Researcher: The target is a bacterial HPr family phosphocarrier protein: MREITYVLKAPMGLHGRPAGLLAGAAGKYKCAIEVGSPAKMVNAKRVIGVMALTLKQGNEVTMTFDGDDEEAAAAFFADFLEKNV

The starting antibody Fv, with heavy (HC) and light (LC) chains each numbered sequentially, is: VH: DVQLQESGPSLVKPSQTLSLTCSVTGDSVRSNIWSWIRKFPGNRLEYMGFVMDTGKAYYNPSLKSRISITRDTSKNQYYLDLNSVTTEDTATYYCANEDLDYWGQGTLVTVSA VL: DIVLTQSPATLSVTPGNSVSLSCRASQSVFRLLHWYQQKSHESPRLLIKYADELDSGIPSRFSGSGSGTDFTLSINSVETEDFGMYFCQQEIRVPLTFGGGTKLEIK

This is the structural model for those sequences.
């Protein structure tokens, strides 16, 4: 299992288009991917669940990756978060 | 084993409020996200909205603030209210979970004078 | 909203033959495209999730393919129990949207 953390910089946080982009990218990987905060982690491949986290600019987001392609997924999302949120 | 069951009136008059209940067993309304979907005559499906585990809801903009989705976690139920209905709101209404892999059996609501 | 266009609207098939159903999205939905079956007087039943992943309990004669904007549901050797409506549904953007459906009927 791999874990990364990131402080959201985007004005919209993980609402709207960023939530869809995150879910779409997560869907490319077979490993279990979760996203959230210490209080609540959700399936990153489900747009409604990601939006329901209500994570905003300045909030710290955690992602976890568990499965055969977890290393590739973690590397991708470390870059993805920096570039998109 | 999650089960959902819609209940409410089958006939509503124009300009009234359509009110439906979804009863959930095998899972917690408090802890999860729950949806309403409707199917019009002619087989068009419309996603109406969802209520979050915080109690806040998202509504399809197409419903123009006529819609309210609420819950009663002590009864393990959630609700749909659709205000100011017209005959165009005649549809089969479904409750469903977040993943849309568990659906109620659906209830036909006819809006007619 | 993301529009999903299904074709054909109706597909007539003799049991035992194979068919393919098309779903096209108005913009990329990546692999966040799901397929449902709905028979008369029943609720929608999830068949395929994330374009190509068979849901639990779904017969292996069903398969899905595609990504981005073009998706296909295939049924190998159609059985009499397969007749009904088939819908695609996108999960990249709220509101979630469904295609207009393909009716699979006996030839």
């Amino acid at each position: 299992m791999r874990e990364i953390t990131y402080v959201l910089k985007a004005p919209m946080g993980l609402h709207g288009r960023p939530a869809g982009l995150l879910a779409g990218a997560a869907g490319k990987y077979k490993c279990a991917i979760e996203v959230g905060s210490p209080a609540k982690m959700v399936n990153a491949k489900r747009v409604i669940g990601v939006m329901a986290l209500t994570l905003k600019q300045g909030n710290e987001v955690t992602m976890t990756f568990d499965g055969d392609d977890e290393e590739a997924a973690a590397a991708f999302f470390a870059d993805f978060l920096e570039k998109n949120v | 084993d999650v089960q959902l069951q819609e209940s409410g009136p089958s006939l509503v008059k124009p300009s009234q409020t359509l009110s439906l209940t979804c009863s959930v067993t095998g899972d917690s309304v408090r802890s999860n996200i729950w949806s309403w979907i409707r199917k019009f005559p002619g087989n068009r499906l419309e996603y109406m909205g969802f209520v979050m585990d915080t109690g806040k809801a998202y509504y399809n903009p197409s419903l123009k603030s006529r819609i309210s989705i609420t819950r009663d976690t002590s009864k393990n139920q959630y609700y749909l209210d659709l205000n100011s209905v017209t005959t165009e709101d005649t549809a089969t209404y479904y409750c469903a979970n977040e993943d849309l892999d568990y659906w109620g059996q659906g209830t036909l609501v006819t809006v007619s004078a | 909203d993301i529009v999903l266009t299904q074709s054909p609207a109706t597909l007539s098939v003799t049991p035992g033959n194979s068919v393919s159903l098309s779903c096209r999205a108005s913009q990329s939905v990546f692999r966040l495209l799901h397929w449902y079956q709905q028979k008369s007087h029943e609720s929608p039943r999830l068949l395929i999730k994330y374009a190509d992943e068979l849901d639990s309990g779904i017969p292996s004669r069903f398969s899905g393919s595609g990504s981005g904007t073009d998706f296909t549901l295939s049924i190998n050797s159609v059985e009499t129990e397969d007749f009904g409506m088939y819908f695609c549904q996108q999960e990249i953007r709220v509101p979630l949207t469904f295609g207009g459906g393909t009716k699979l009927e006996i030839k």

How does it sit?

Modeller: Structures and binding outcomes here are all computed, not measured. HC Ile33, HC Phe50 and LC Leu96 surround target Ile48, while LC CDR1 lies along the helix bearing target Gly24. HC Asp99 and LC Glu91 form salt bridges with target Arg46, and HC Asp53 with target Lys40.

Researcher: Evaluate HC Ile33 to Gln with LC Glu91 to Ile: better, worse or equivalent?

Modeller: Far worse, by prediction. No reliable pose emerges. Losing either the hydrophobic contact with target Ile48 and Ala52 or the salt bridge to target Arg46 could be responsible.

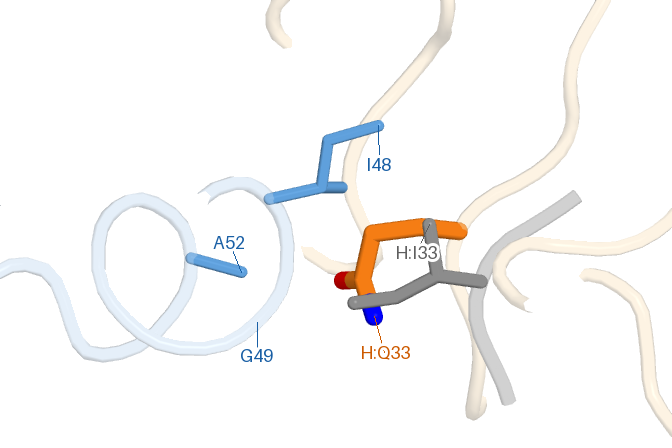
HC Ile33 to Gln near target Ile48 and Ala52, with the old side chain gray, the new orange and the target blue. Dashes in these pictures mark polar contacts in a single prediction; only those that persist from model to model count as bonds in the text.

Researcher: Might HC Asp99 to Ala with LC Ile92 to Val weaken binding?

Modeller: No, predicted binding is stronger. Alanine gives up the salt bridge to target Arg46, which therefore seems dispensable, and valine still rests on target Gly20. The contacts don't explain the gain. Both mutations enter the working design.

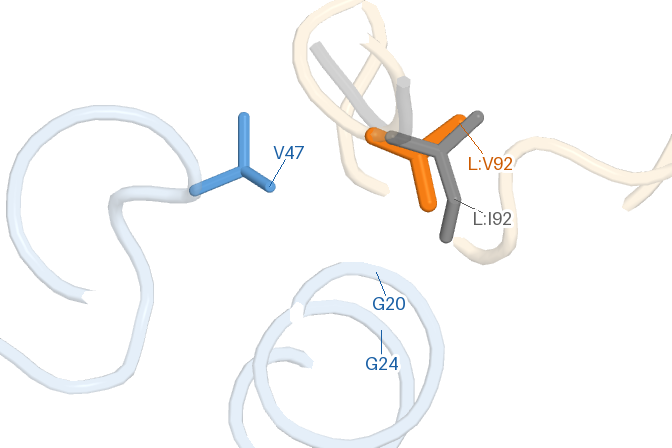
LC Ile92 to Val near target Gly20, Gly24 and Val47.

Researcher: Does HC Phe50 to Gly with LC Glu91 to Pro leave binding unchanged?

Modeller: Yes, roughly, in the model. Contacts with target Ile48 and Arg46 go, but HC Tyr58 reaches Ile48 and the proline's backbone hydrogen-bonds to that of target Val47, perhaps compensating. Neither mutation is kept.

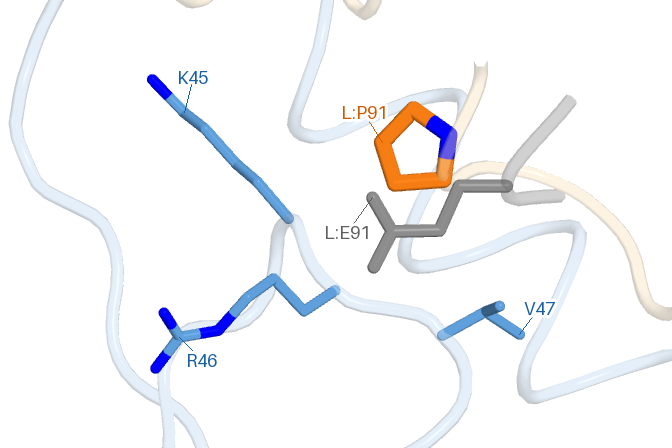
LC Glu91 to Pro near target Lys45, Arg46 and Val47.

Researcher: How do HC Asp53 to Pro and LC Phe30 to Leu compare?

Modeller: Far worse, computationally. Leucine still covers target Gly24, but uncharged proline cannot pair with target Lys40, a plausible cost. LC Tyr50 also loses its hydrogen bond to target Arg46.

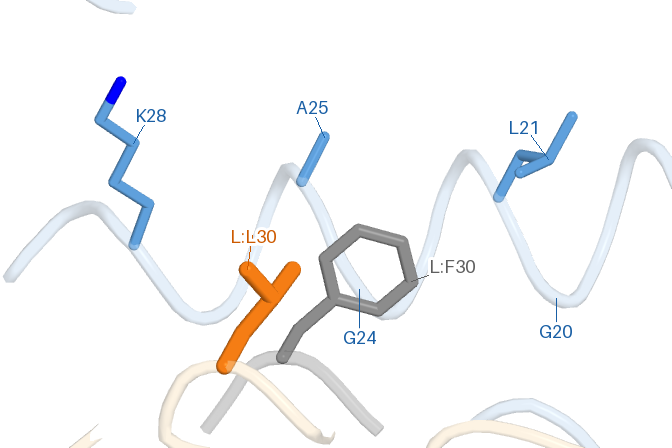
LC Phe30 to Leu near target Leu21, Gly24 and Lys28.

Researcher: Would HC Ala99 to Pro with LC Glu91 to Arg make a weaker binder?

Modeller: Yes, weaker as modelled. Proline, like alanine, only grazes target Arg46. The new arginine abandons glutamate's contact with that residue, possibly through charge repulsion, and HC Glu98 loses its hydrogen bond to the target Gly49 backbone.

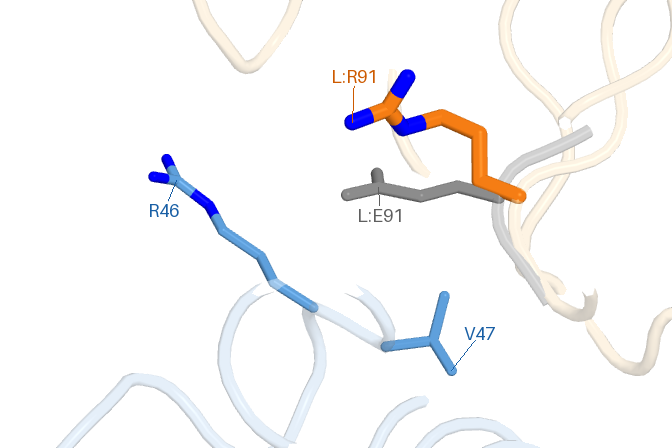
LC Glu91 to Arg near target Arg46 and Val47.

Researcher: Is binding unchanged by LC Val92 to Tyr with LC Leu96 to Trp?

Modeller: No, predicted binding falls sharply, with no dependable pose. The original CDR3 side chains fit against target Gly20 and Ile48, where large aromatic rings may lack room.

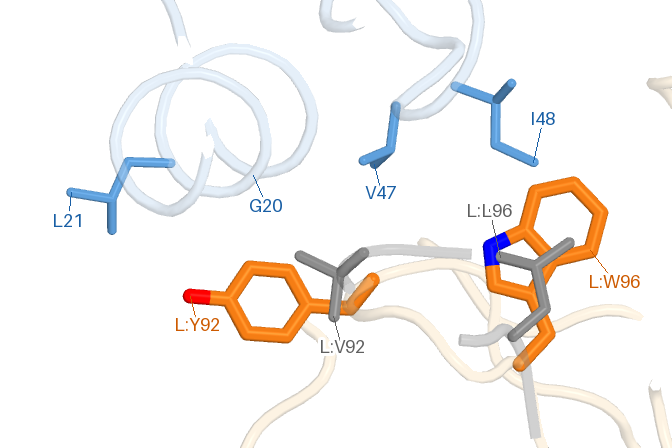
LC Val92 to Tyr and LC Leu96 to Trp near target Gly20 and Ile48.

Researcher: Evaluate LC Phe30 to Val with LC Leu32 to Gln.

Modeller: A better predicted binder. Valine touches target Lys28 as well as Gly24. Glutamine keeps leucine's contact with target Ala23 and adds a hydrogen bond to the target Lys45 backbone, something leucine's side chain cannot offer. Either may help, and both are carried forward.

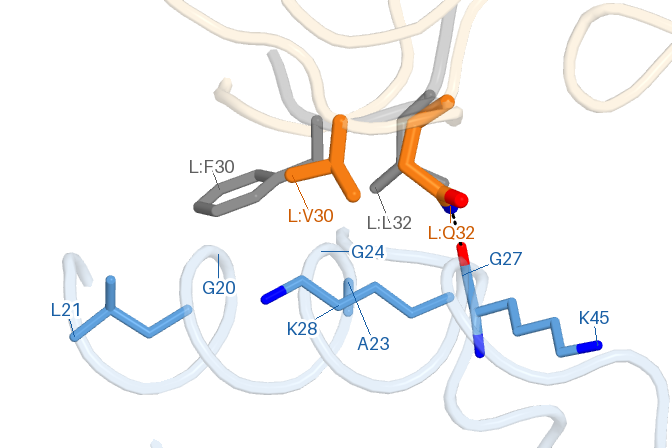
LC Phe30 to Val and LC Leu32 to Gln near target Ala23, Gly24, Lys28 and Lys45.

Researcher: I wonder whether HC Met52 to Arg with LC Tyr50 to His weakens it.

Modeller: Yes, greatly, by prediction. Arginine preserves the contact with target Ala52 and adds a backbone hydrogen bond. The smaller histidine, though, hardly reaches target Lys45 and loses tyrosine's hydrogen bond to target Arg46, which may outweigh that.

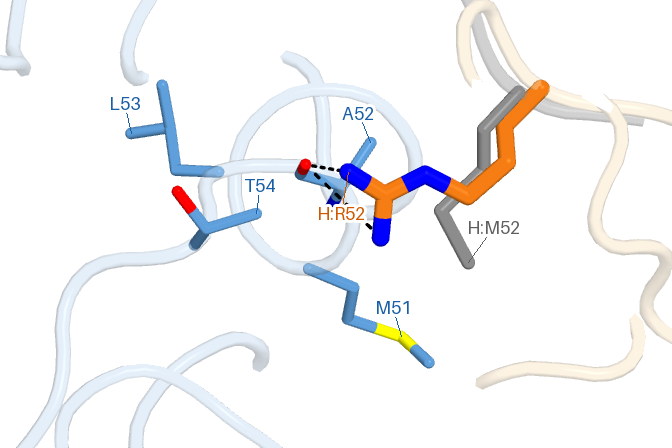
HC Met52 to Arg near target Met51 and Ala52.

Researcher: Does HC Ile33 to His with HC Asp53 to Leu leave binding as it is?

Modeller: No, computed binding drops steeply. Histidine still meets target Ile48 and Ala52, though its polar ring may suit them less. The salt bridge to target Lys40 disappears, as in the fourth step, suggesting that it matters.

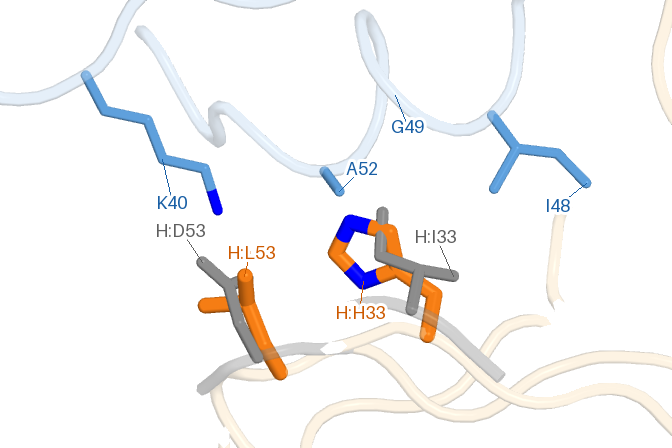
HC Ile33 to His and HC Asp53 to Leu near target Lys40, Ile48 and Ala52.

Researcher: Better, worse or equivalent: LC Val30 to Leu with LC Arg31 to Leu?

Modeller: Far worse in the model. LC Leu30 keeps target Gly24 but releases Lys28, while LC Leu31 takes up that lysine instead of target Gly27. Such small shifts don't explain so large a loss.

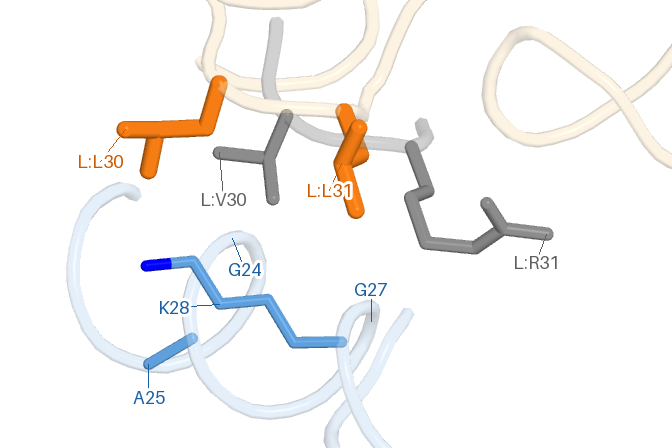
LC Val30 to Leu and LC Arg31 to Leu near target Gly24, Gly27 and Lys28.

Researcher: Is it weaker with LC Gln32 to Lys and LC Ala51 to Ser?

Modeller: Much weaker, as predicted. Neither alanine nor serine steadily touches the target. Lysine retains the hydrogen bond to the target Lys45 backbone but leaves target Ala23, and the LC Glu91 salt bridge to target Arg46 breaks. Positive charge may be unwelcome beside this basic loop.

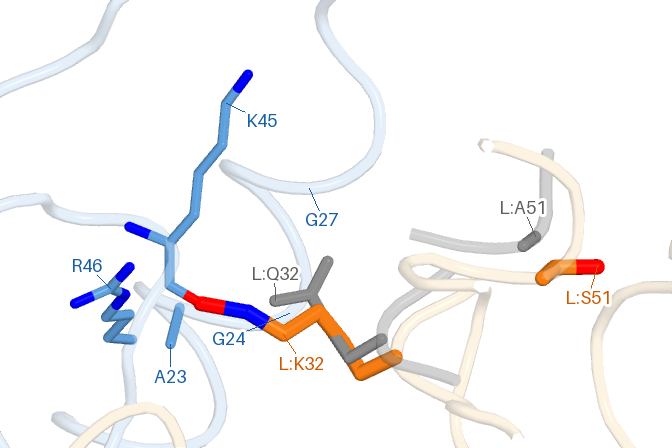
LC Gln32 to Lys and LC Ala51 to Ser near target Ala23, Lys45 and Arg46.

Researcher: Do LC Arg31 to Lys and LC Gln32 to Leu leave binding unchanged?

Modeller: No, modelled binding goes down. Lysine only brushes target Gly27, where arginine rested. Leucine covers target Ala23 and Gly24 but forfeits the bond to the target Lys45 backbone, and LC Glu91 again loses its salt bridge. Glutamine may suit this spot by both packing and hydrogen-bonding.

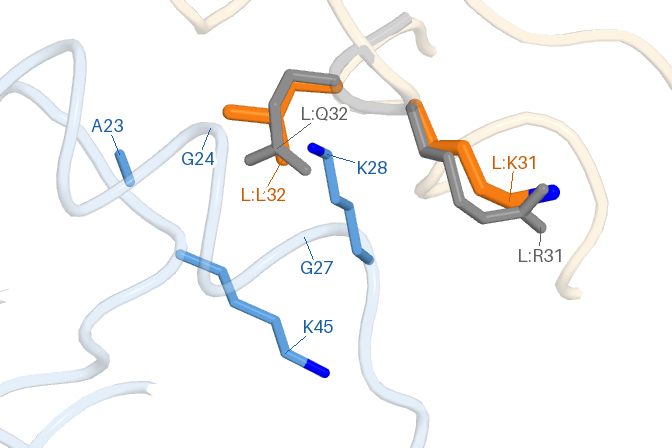
LC Arg31 to Lys and LC Gln32 to Leu near target Ala23, Gly27 and Lys45.

Researcher: Evaluate LC Val30 to Met with LC Arg31 to Tyr.

Modeller: Better, by prediction. Flexible methionine trades target Lys28 for hydrophobic Leu21 while still covering Gly24. Tyrosine spans target Gly27 and Lys28, plausibly because a flat, uncharged ring suits exposed helix backbone beside a lysine. Both join the working design.

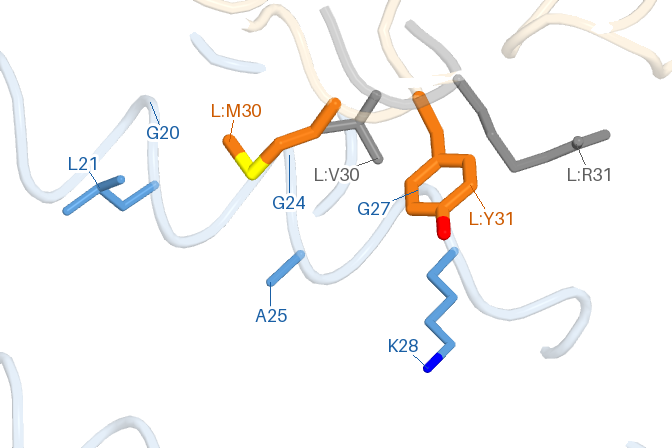
LC Val30 to Met and LC Arg31 to Tyr near target Leu21, Gly24, Gly27 and Lys28.

Researcher: Might LC Tyr50 to Asp with LC Arg93 to Ala weaken binding?

Modeller: Yes, the predicted loss is large. Alanine removes a like charge near target Arg17, but short aspartate loses tyrosine's hold on target Lys45. LC Gln32 and LC Val92 also lose packing against the target helix, so the ring may help seat the light chain.

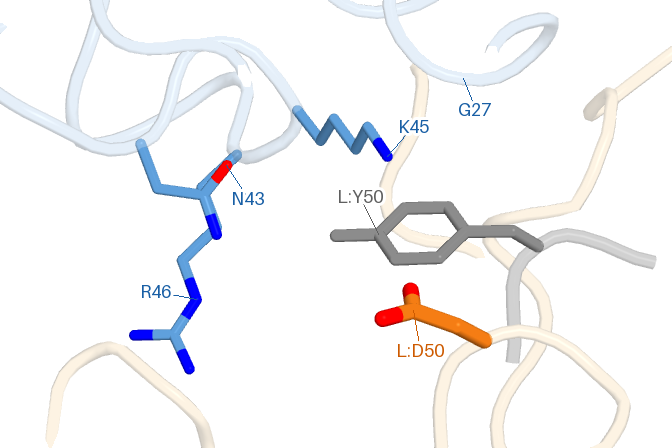
LC Tyr50 to Asp near target Lys45 and Arg46.

Researcher: Is binding the same after LC Gln32 to Phe with LC Tyr50 to Leu?

Modeller: No, it is computed to fall heavily, and the pose becomes uncertain. Phenylalanine cannot make glutamine's hydrogen bonds to the target Ala23 and Lys45 backbones, and leucine removes the ring lying against Lys45. Either could be to blame.

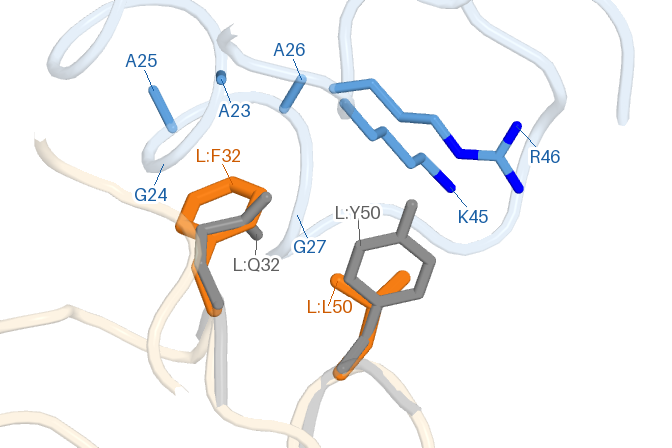
LC Gln32 to Phe and LC Tyr50 to Leu, overlaid on the earlier design's pose, near target Ala23 and Lys45.

Researcher: How do LC Met30 to Tyr and LC Glu91 to Leu fare?

Modeller: Far worse, as modelled. Tyrosine keeps target Gly24 but misses Leu21. Leucine still touches target Arg46 but offers no opposite charge, although HC Glu98 now pairs with that arginine. LC Val94 also leaves target Ile48, so lost hydrophobic packing may contribute.

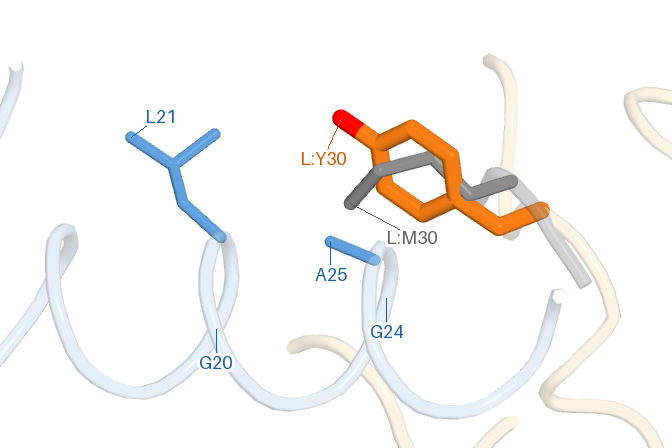
LC Met30 to Tyr near target Leu21 and Gly24.

Researcher: Would HC Ile33 to Leu with LC Val94 to Asn make it weaker?

Modeller: Yes, far weaker by prediction. Leucine maintains the contact with target Ile48, but polar asparagine gives up valine's hold on target Ile48 and Met51. That seems the likelier cost, even though HC Tyr58 picks up the methionine.

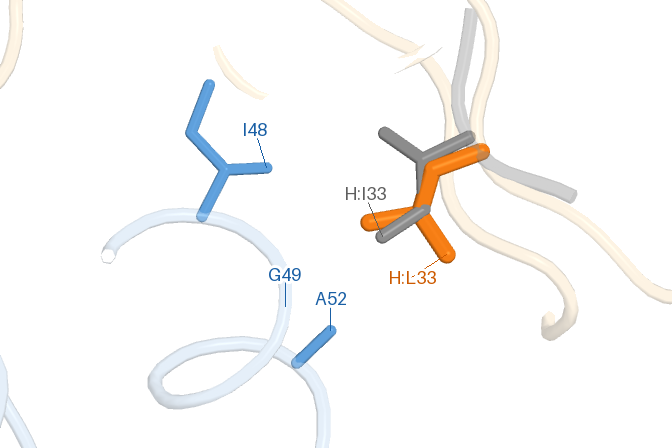
HC Ile33 to Leu near target Ile48, Gly49 and Ala52.

Researcher: Which design is best overall?

Modeller: The working design from the thirteenth step, predicted to bind far better than the start and with a confidently modelled interface. It carries HC Asp99 to Ala, plus LC Phe30 to Met, Arg31 to Tyr, Leu32 to Gln and Ile92 to Val: VH: DVQLQESGPSLVKPSQTLSLTCSVTGDSVRSNIWSWIRKFPGNRLEYMGFVMDTGKAYYNPSLKSRISITRDTSKNQYYLDLNSVTTEDTATYYCANEALDYWGQGTLVTVSA VL: DIVLTQSPATLSVTPGNSVSLSCRASQSVMYQLHWYQQKSHESPRLLIKYADELDSGIPSRFSGSGSGTDFTLSINSVETEDFGMYFCQQEVRVPLTFGGGTKLEIK

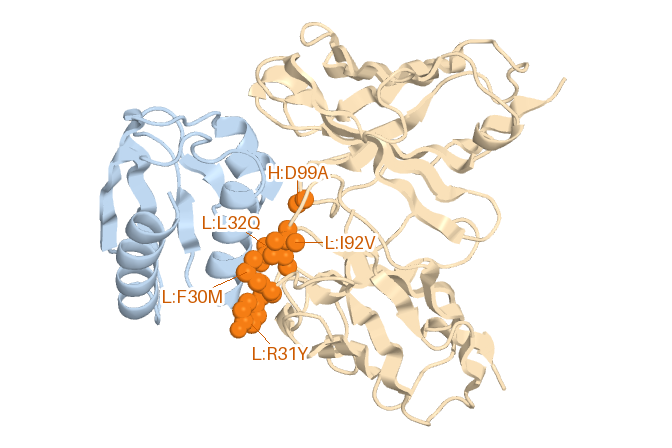
The final complex, with the target pale blue, the binder pale orange and side chains that differ from the start as orange spheres.

Researcher: What does this target want from a binder?

Modeller: The predictions favor hydrophobic side chains around target Ile48, Met51 and Ala52, supplied by HC Ile33, HC Met52, LC Val94 and LC Leu96. Along the target helix from Gly20 to Lys28, they favor compact LC Val92, flexible LC Met30 and aromatic LC Tyr31. Target Lys45 suits a neutral hydrogen-bond donor at LC position 32 and tyrosine at LC position 50.

Acidic HC Asp53 appears worth keeping opposite target Lys40. Beside target Arg46, alanine serves at HC position 99, and LC Glu91 is the safer choice, though one variant with proline there holds level.

The predictions discourage added positive charge near target Lys45 and Arg46, polar replacements in the hydrophobic patch, and bulky rings at LC positions 32, 92 and 96. Since every step pairs two mutations, each single-position preference remains an inference.